The target is a pyridoxamine 5'-phosphate oxidase N-terminal domain-containing protein from Mycobacterium.

Target sequence: MGEFDPKLRFAQSPVARLATSTPDGTPHLVPVVFALGARRPAEATGADVIYTAVDAKRKTTQRLRRLANLEHNPRASVLVDSYADDWTQLWWVRADGVAAIHRDGEVMRAAYRLLRAKYTQYQSVPLNGPVIAIAVQRWASRHA

Starting minibinder: SLSRDEIQAAISGLIRQNKQGEKGKKQLKIQIKWLKENKVSVKDLIKFAKKNGIEYKELEKLV

Structure prediction before any mutation:
């Protein structure tokens, strides 16, 4: 194991921050649980994909805005980070990509399986809302 | 059975739960049971972690 593997650090993180934009360009930033899929031979990209689910039964302003933002502008960024008082241990990893929203189908079902594998809470709490799938175009990271 | 991506996601969950000590024990037990129901042992996860360059010391504590 090398000292710093950004995709692994990202995949293992329990929470990320999802950035989206309103139609007028106002930034929106919310915490999400998520799962990282390995490269898929989807379409032509084969990109890493970040999956996060939206609870369809609880309509909150943040849930509705997240979906509306991505339907208007599918560009999204996802950040994980780690803070420690020993600043030689600081790091962050950001993924920049393009989101698609899946309300049925195999992508949604595959994402549900990943989320249930990563978060045992989803094995008992229902997982039945849309899935945001973010095809990663760029990875950026920093570590001390 | 579980895909490679699902195995990697499960390893991420197990490591997180085990690092939480007592606070993570309930979820850790649920995850190990779920893996067993899918015919995946912790030893299988250690083999996968070694093959894929994933830190596995936390997994070894569970054997």
């Amino acid at each position: 194991m090398g000292e710093f593997d950004p995709k692994l650090r990202f995949a293992q993180s329990p929470v990320a921050r999802l950035a989206t934009s309103t139609p007028d360009g106002t930034p929106h930033l919310v915490p999400v649980v998520f799962a990282l899929g390995a490269r898929r031979p989807a379409e032509a990209t084969g990109a890493d994909v970040i999956y996060t689910a939206v609870d369809a039964k609880r309509k909150t302003t943040q849930r509705l805005r997240r979906l509306a933002n991505l339907e208007h502008n599918p560009r999204a960024s996802v950040l994980v980070d780690s803070y420690a008082d020993d600043w030689t241990q600081l790091w962050w990893v950001r993924a920049d990509g393009v989101a698609a929203i899946h309300r049925d189908g195999e992508v949604m079902r595959a994402a549900y399986r990943l989320l249930r594998a990563k978060y045992t809470q989803y094995q008992s709490v229902p997982l039945n809302g849309p899935v945001i799938a973010i095809a990663v175009q760029r990875w950026a990271s920093r570590h001390a | 059975s579980l895909s490679r991506d699902e195995i990697q996601a499960a390893i991420s969950g197990l490591i997180r739960q085990n690092k939480q000590g007592e606070k993570g024990k309930k979820q850790l037990k649920i995850q190990i049971k779920w893996l067993k129901e899918n015919k995946v042992s912790v030893k299988d996860l250690i083999k996968f972690a070694k093959k894929n360059g994933i830190e596995y010391k936390e997994l070894e504590k569970l054997v």

Every structure and effect described here rests on a computed prediction of the interface, not on measurement.

The first mutant changes binder glutamate 6 to methionine, arginine 16 to methionine, glycine 53 to leucine and glutamate 55 to valine. Glu6 forms a salt bridge with target Arg113, Arg16 hydrogen-bonds to the backbone of target Lys118, and the other two only graze the target. Would the binder bind better or worse?

Result: Worse, by prediction, so the starting design remains the incumbent, the best so far. Both methionines pack against the target, but neither can supply the lost salt bridge or hydrogen bond, which may explain the decline.

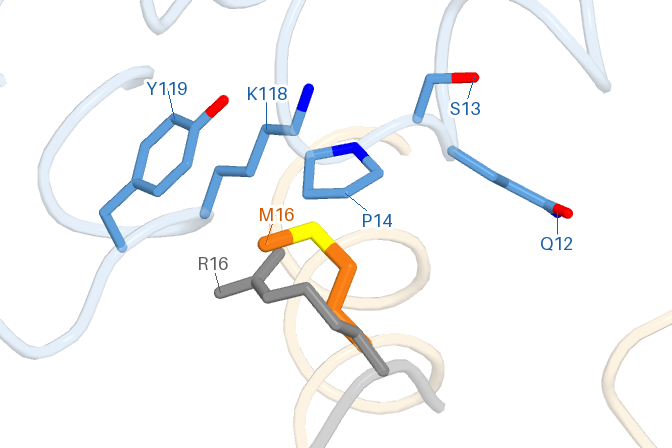
Arginine 16 to methionine, with the old side chain gray, the new one orange, and target residues including Pro14, Lys118 and Tyr119 blue. These views use one predicted model apiece and draw its polar contacts as dashes; the description keeps to bonds found in a majority of the models.

The next mutant changes glutamine 8 to valine and arginine 16 to tryptophan, both in the binder's first helix. Gln8 brushes target Leu8 and Ala11, while Arg16 lies against target Pro14 and Tyr119. Is this predicted to strengthen or weaken binding?

Result: Predicted to strengthen it, and this mutant becomes the incumbent. Trp16 rests on target Pro14, Val8 makes no steady contact, and binder Ser12 gains a hydrogen bond to the backbone of target Ala11. Aromatic rings often stack well on proline, though neither replacement is tested alone.

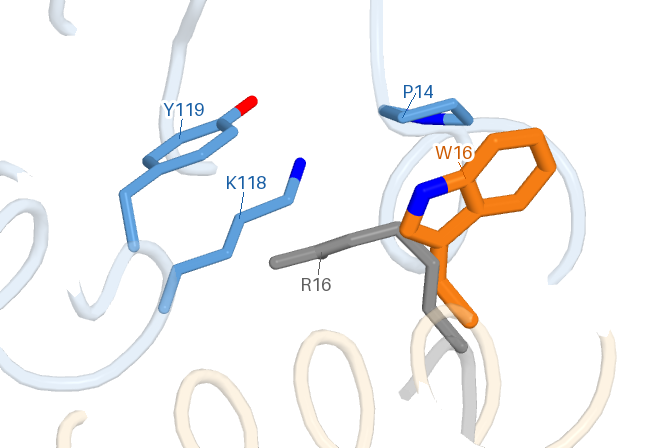
Arginine 16 to tryptophan, beside target Pro14, Lys118 and Tyr119.

Binder Asp5 hydrogen-bonds to the backbone of target Ala38, Ile54 sits against target Leu8, and Ala10 and Ile15 hardly reach the target. Does changing aspartate 5 to asparagine, alanine 10 to glycine, isoleucine 15 to glutamate and isoleucine 54 to methionine compromise binding?

Result: Yes, predicted binding is severely compromised. The binder cannot be placed reliably, so contacts offer no explanation. Glycine may loosen the first helix.

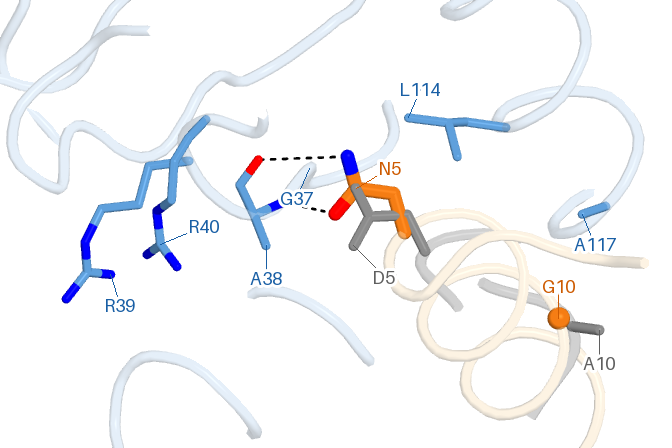
Aspartate 5 to asparagine and alanine 10 to glycine, near target Gly37, Ala38 and Ala117.

Binder Ala10 skims target Ala117, and Leu35, in the binder's second helix, has no steady target contact. Is a mutant with alanine 10 to valine and leucine 35 to valine better, worse or the same as the incumbent?

Result: Far worse, as modelled. Val10 packs against target Ala117, but binder Gln31 and Trp34 both lose target Gln123. Valine, shorter than leucine and less suited to helices, may unsettle the second helix at position 35.

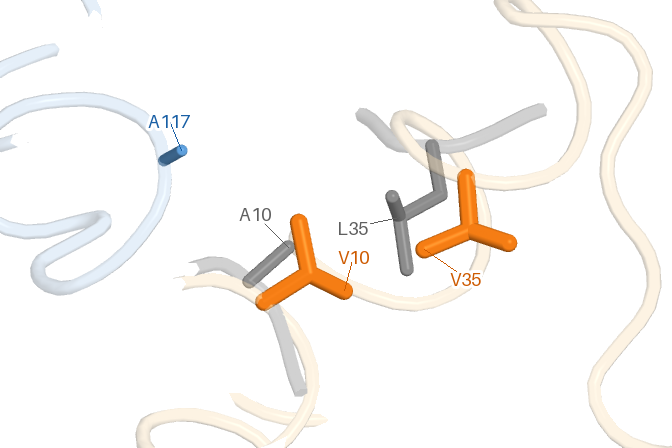
Alanine 10 to valine and leucine 35 to valine, with target Ala117.

Binder Ser12 bonds to the backbone of target Ala11 and touches target Gln12, while Ile54 reaches target Leu8 from a loop. Hypothetically, would serine 12 to threonine with isoleucine 54 to methionine make binding worse or better?

Result: Far worse in the prediction. Thr12 touches target Gln12 and Lys118 without the backbone bond, and binder Gln31 loses its bond to target Gln123. Met54 still meets target Leu8, although its flexible chain may fit less snugly than branched isoleucine.

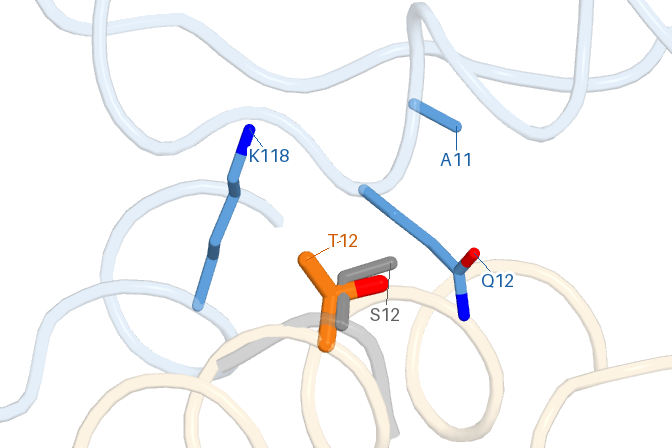
Serine 12 to threonine, beside target Ala11, Gln12 and Lys118.

This mutant changes aspartate 5 to tyrosine, alanine 9 to tyrosine, tryptophan 16 to phenylalanine and tryptophan 34 to methionine. In that order, the old residues contact target Gly37 and Ala38; Ala117 and Lys118; Pro14; and Ala117 and Gln123. Weaker or stronger?

Result: Much weaker, by prediction. The binder shifts, with Tyr5 bonding to target Asp48 and Tyr9 to the backbone of target Leu36. Phe16 leaves target Pro14, Met34 has no steady contact, and binder Glu6 loses its salt bridge. The bulky tyrosines probably win their contacts by displacing the helix.

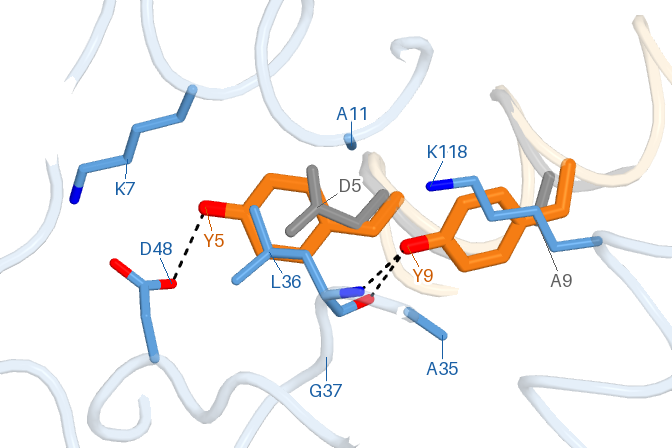
Aspartate 5 to tyrosine and alanine 9 to tyrosine, with the old binder laid onto the new pose near target Leu36, Asp48 and Lys118.

On the binder's second helix, Gln27 hydrogen-bonds to target Thr120, and Trp34 covers target Ala117 and Gln123. Would binding be better or worse after glutamine 27 to isoleucine and tryptophan 34 to lysine?

Result: Far worse, as computed. The Ile27 side chain cannot hydrogen-bond, Lys34 keeps only target Gln123, and binder Gln31 loses its bonds to target Ala117 and Gln123. Losing this helix's polar attachments is a likely cause.

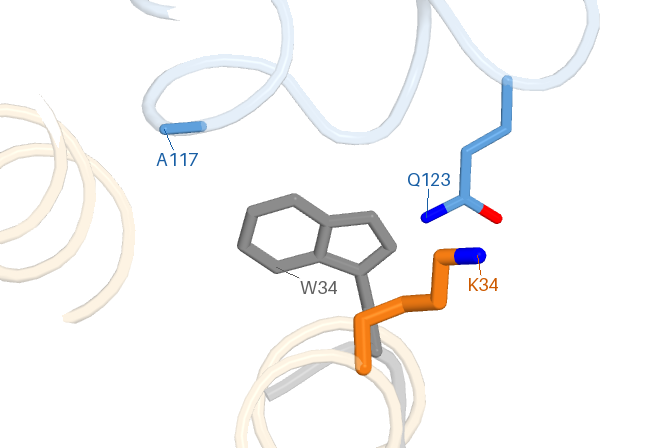
Tryptophan 34 to lysine, beside target Ala117 and Gln123.

Binder Trp16 lies on target Pro14, and Ile54 on target Leu8. Is tryptophan 16 to arginine with isoleucine 54 to leucine predicted to strengthen or weaken binding?

Result: Predicted to weaken it greatly. Arg16 recovers its original contacts, including the backbone bond to target Lys118, and Leu54 still touches target Leu8, while binder Gln31 loses target Gln123. The contacts hardly explain so large a drop; the tryptophan ring, the shape of isoleucine or both may matter.

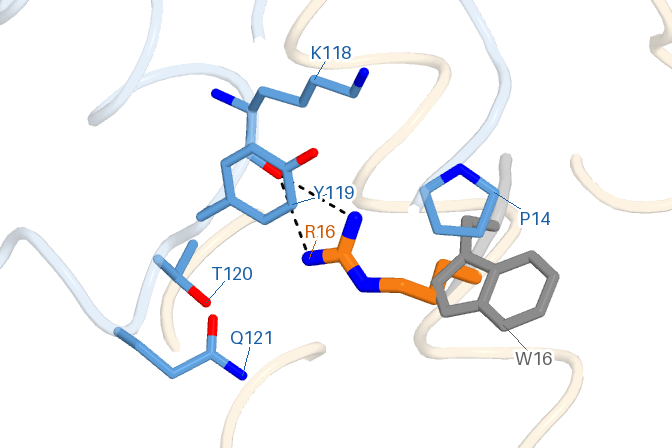
Tryptophan 16 to arginine, near target Pro14, Lys118 and Tyr119.

Around binder Trp16 and its contact with target Pro14, Gly13 grazes target Lys118, Ile15 target Gln12, and Gln17 target Lys118 and Thr120. Does changing glycine 13 to glutamine, isoleucine 15 to threonine, tryptophan 16 to tyrosine and glutamine 17 to asparagine compromise binding?

Result: Yes, predicted binding suffers greatly. No dependable arrangement of the complex emerges, and the blame cannot be assigned to one replacement.

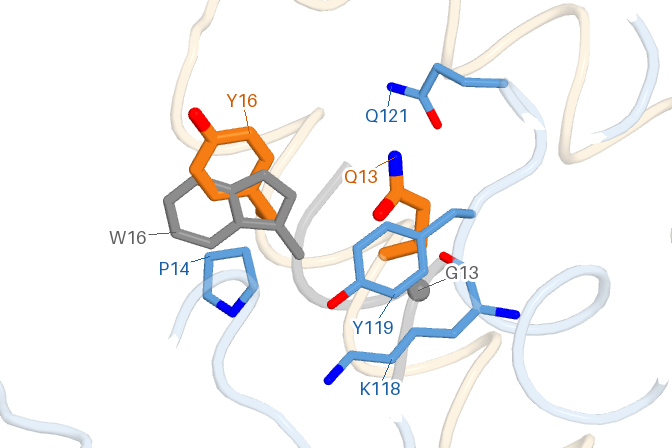
Tryptophan 16 to tyrosine and glycine 13 to glutamine, near target Pro14, Lys118 and Tyr119.

This mutant changes glutamate 6 to serine, isoleucine 15 to phenylalanine, glutamine 27 to arginine and glutamine 31 to histidine. Glu6 pairs with target Arg113, Ile15 brushes target Gln12, Gln27 bonds to target Thr120, and Gln31 to target Ala117 and Gln123. Is it better, worse or the same as the incumbent?

Result: Far worse, as modelled. Phe15 packs against target Gln12 and His31 keeps the backbone bond to target Ala117. However, Ser6 cannot form the salt bridge, and Arg27 rests on target Gln121 without bonding to Thr120. These polar losses plausibly outweigh the added packing.

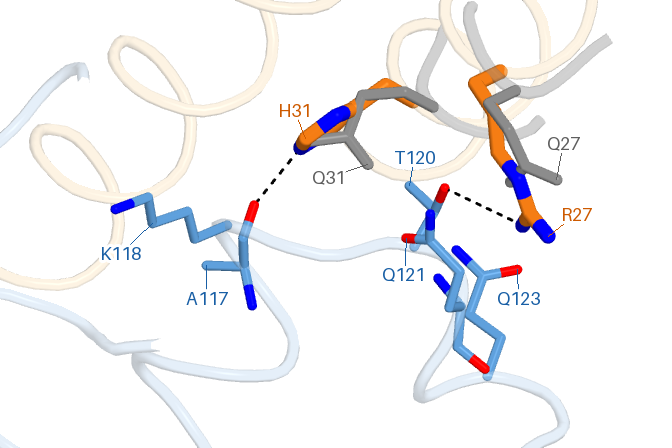
Glutamine 31 to histidine and glutamine 27 to arginine, near target Ala117, Thr120 and Gln121.

Binder Asp5 and Gln27 hydrogen-bond to target Ala38 and Thr120 respectively, while Ala9 and Trp34 both touch target Ala117. Hypothetically, would aspartate 5 to proline, alanine 9 to glutamine, glutamine 27 to serine and tryptophan 34 to histidine make binding worse or better?

Result: Far worse, by prediction. Gln9 bonds to the backbone of target Leu36 and His34 touches target Gln123, but Pro5 and Ser27 lose their predecessors' hydrogen bonds. Proline has no polar side chain, and serine is probably too short.

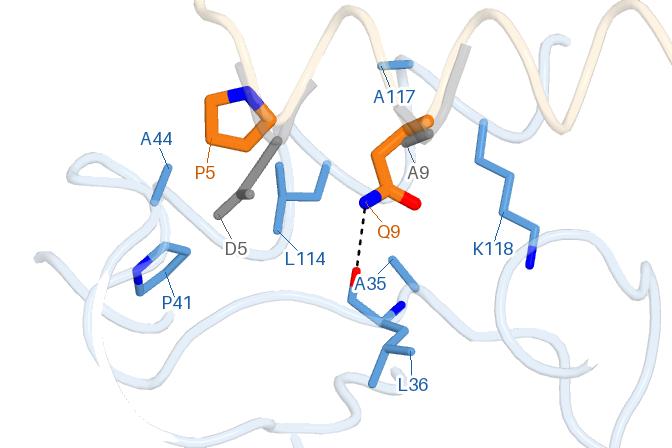
Alanine 9 to glutamine and aspartate 5 to proline, near target Leu36, Ala44 and Ala117.

Binder Ala10, Gln27, Gln31 and Trp34 face the target patch formed by Ala117, Thr120 and Gln123. Weaker or stronger: the binder with alanine 10 to phenylalanine, glutamine 27 to aspartate, glutamine 31 to threonine and tryptophan 34 to asparagine?

Result: Much weaker, as computed. Phe10 meets target Ala117, Asp27 bonds to target Thr120 and Asn34 to target Gln123, but Thr31 scarcely reaches the target. Its missing backbone bond to Ala117 may be part of the cost.

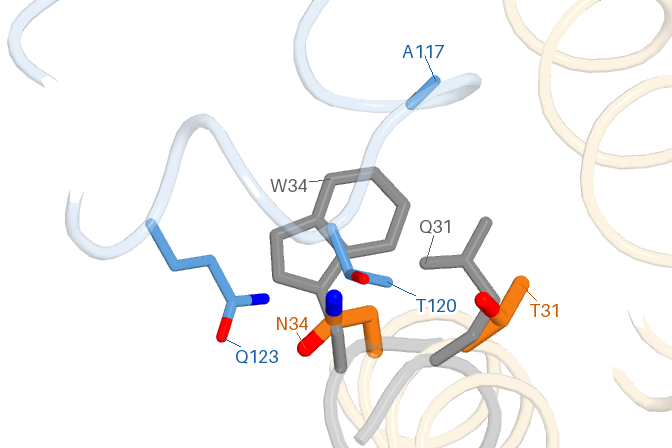
Glutamine 31 to threonine and tryptophan 34 to asparagine, with target Ala117, Thr120 and Gln123.

This mutant changes alanine 10 to valine, serine 12 to threonine, glycine 13 to asparagine and tryptophan 34 to phenylalanine. Ala10 and Gly13 skim target Ala117 and Lys118 respectively, Ser12 bonds to target Ala11, and Trp34 covers target Ala117 and Gln123. Would it bind better or worse?

Result: Better, by prediction, and all four replacements pass into the new incumbent. Asn13 hydrogen-bonds to the backbone of target Lys118, Thr12 bonds to target Gln12, and binder Trp16 now also contacts target Ser13, Lys118 and Tyr119. Val10 remains marginal, Phe34 has no steady contact, and binder Gln31 loses target Gln123. Since Val10 and Thr12 each appear in earlier losing mutants, Asn13 is a plausible contributor, though it is never isolated.

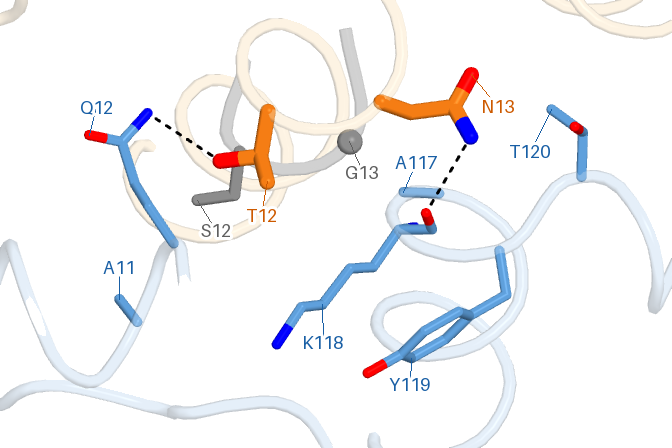
Serine 12 to threonine and glycine 13 to asparagine, near target Ala11, Gln12 and Lys118.

Binder Ala9 sits against target Ala117 and Lys118, Thr12 bonds to target Gln12, Gln27 bonds to target Thr120, and Gly53 grazes target Leu8. Are alanine 9 to valine, threonine 12 to glutamine, glutamine 27 to histidine and glycine 53 to leucine together predicted to strengthen or weaken binding?

Result: Predicted to weaken it greatly. Val9 and His27 keep the old contacts, but binder Gln12 lacks threonine's hydrogen bond, Leu53 has no steady contact, and Trp16 loses its added packing. Extra bulk at 9 or 12 may nudge the first helix out of place.

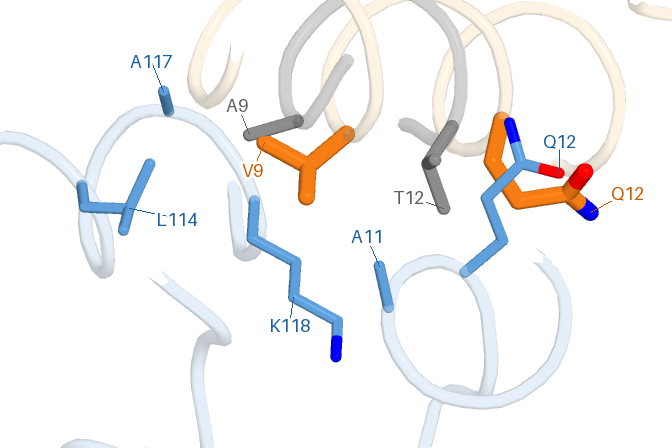
Alanine 9 to valine and threonine 12 to glutamine, near target Gln12, Ala117 and Lys118.

Binder Ile15 brushes target Gln12, and Ile54 leans on target Leu8. Does isoleucine 15 to threonine with isoleucine 54 to methionine compromise binding?

Result: Yes, predicted binding is compromised. Met54 reaches both target Leu8 and Gln12, but Thr15 has no steady contact and binder Trp16 loses target Ser13. Methionine's longer reach may not mean a better fit.

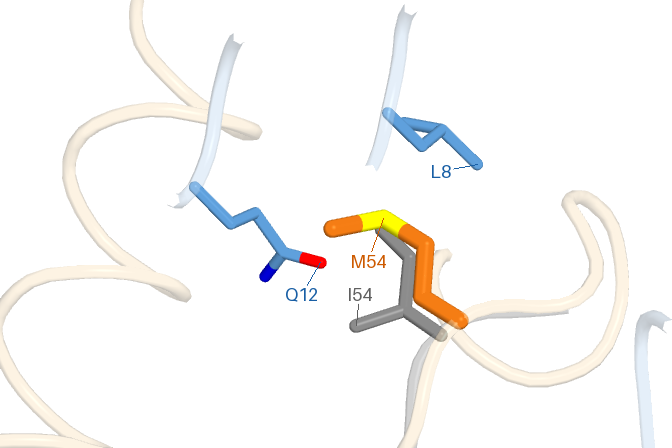
Isoleucine 54 to methionine, beside target Leu8 and Gln12.

Binder Ile54 contacts target Leu8, while Leu59, in the binder's fourth helix, has no steady target contact. Is a mutant with isoleucine 54 to methionine and leucine 59 to isoleucine better, worse or the same as the incumbent?

Result: Far worse, as modelled. Met54 again touches target Leu8 and Gln12, but binder Gln27 loses its bond to target Thr120, and Ile30 loses target Thr120 and Gln123. These distant losses suggest altered packing within the binder.

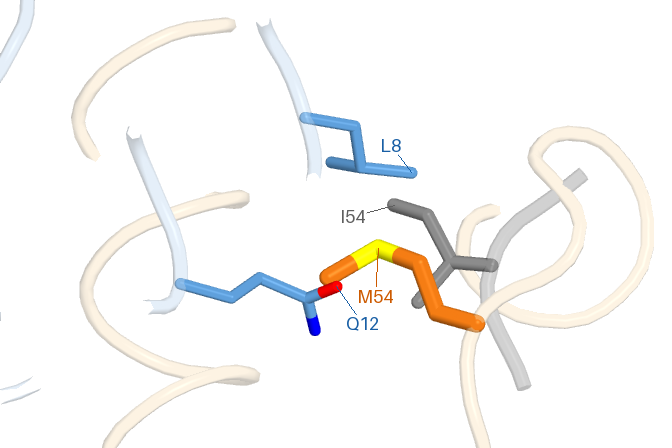
Isoleucine 54 to methionine, with target Leu8 and Gln12.

The best design overall is the incumbent carrying glutamine 8 to valine, alanine 10 to valine, serine 12 to threonine, glycine 13 to asparagine, arginine 16 to tryptophan and tryptophan 34 to phenylalanine. It is predicted to bind far better than the start, through a confidently modelled interface.

Final sequence: SLSRDEIVAVITNLIWQNKQGEKGKKQLKIQIKFLKENKVSVKDLIKFAKKNGIEYKELEKLV

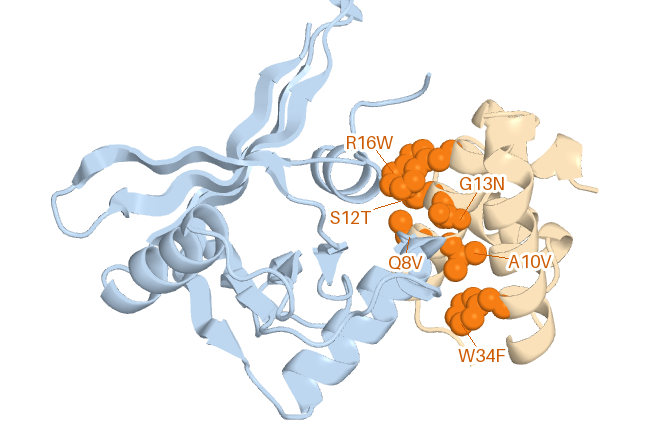
The whole final complex, with the target pale blue, the binder pale orange and the side chains that differ from the start as orange spheres.

The predictions favor a first helix that combines polar anchors with close packing. Binder Asp5 bonds to the backbone of target Ala38, acidic Glu6 pairs with target Arg113, and small Ala9 fits against target Ala117 and Lys118. Compact polar side chains, Thr12 and Asn13, bond to target Gln12 and the Lys118 backbone, while the broad ring of Trp16 covers target Pro14 and its surroundings.

On the second helix, they favor Gln27 and Gln31 for hydrogen bonds to target Thr120 and the Ala117 backbone, with hydrophobic Ile30 packed alongside. The best design does without binder Trp34 and without a hydrogen bond to target Gln123. In the loop, isoleucine is the favored choice at 54 against target Leu8, as every mutant that replaces it fares worse.

The predictions disfavor enlarging binder position 9, removing the charge at 6, giving up Trp16, and losing the hydrogen bonds to target Thr120 and Ala117. They also suggest caution with binder Leu35 and Leu59, although neither steadily touches the target. Because every mutant combines replacements, each of these preferences is an inference.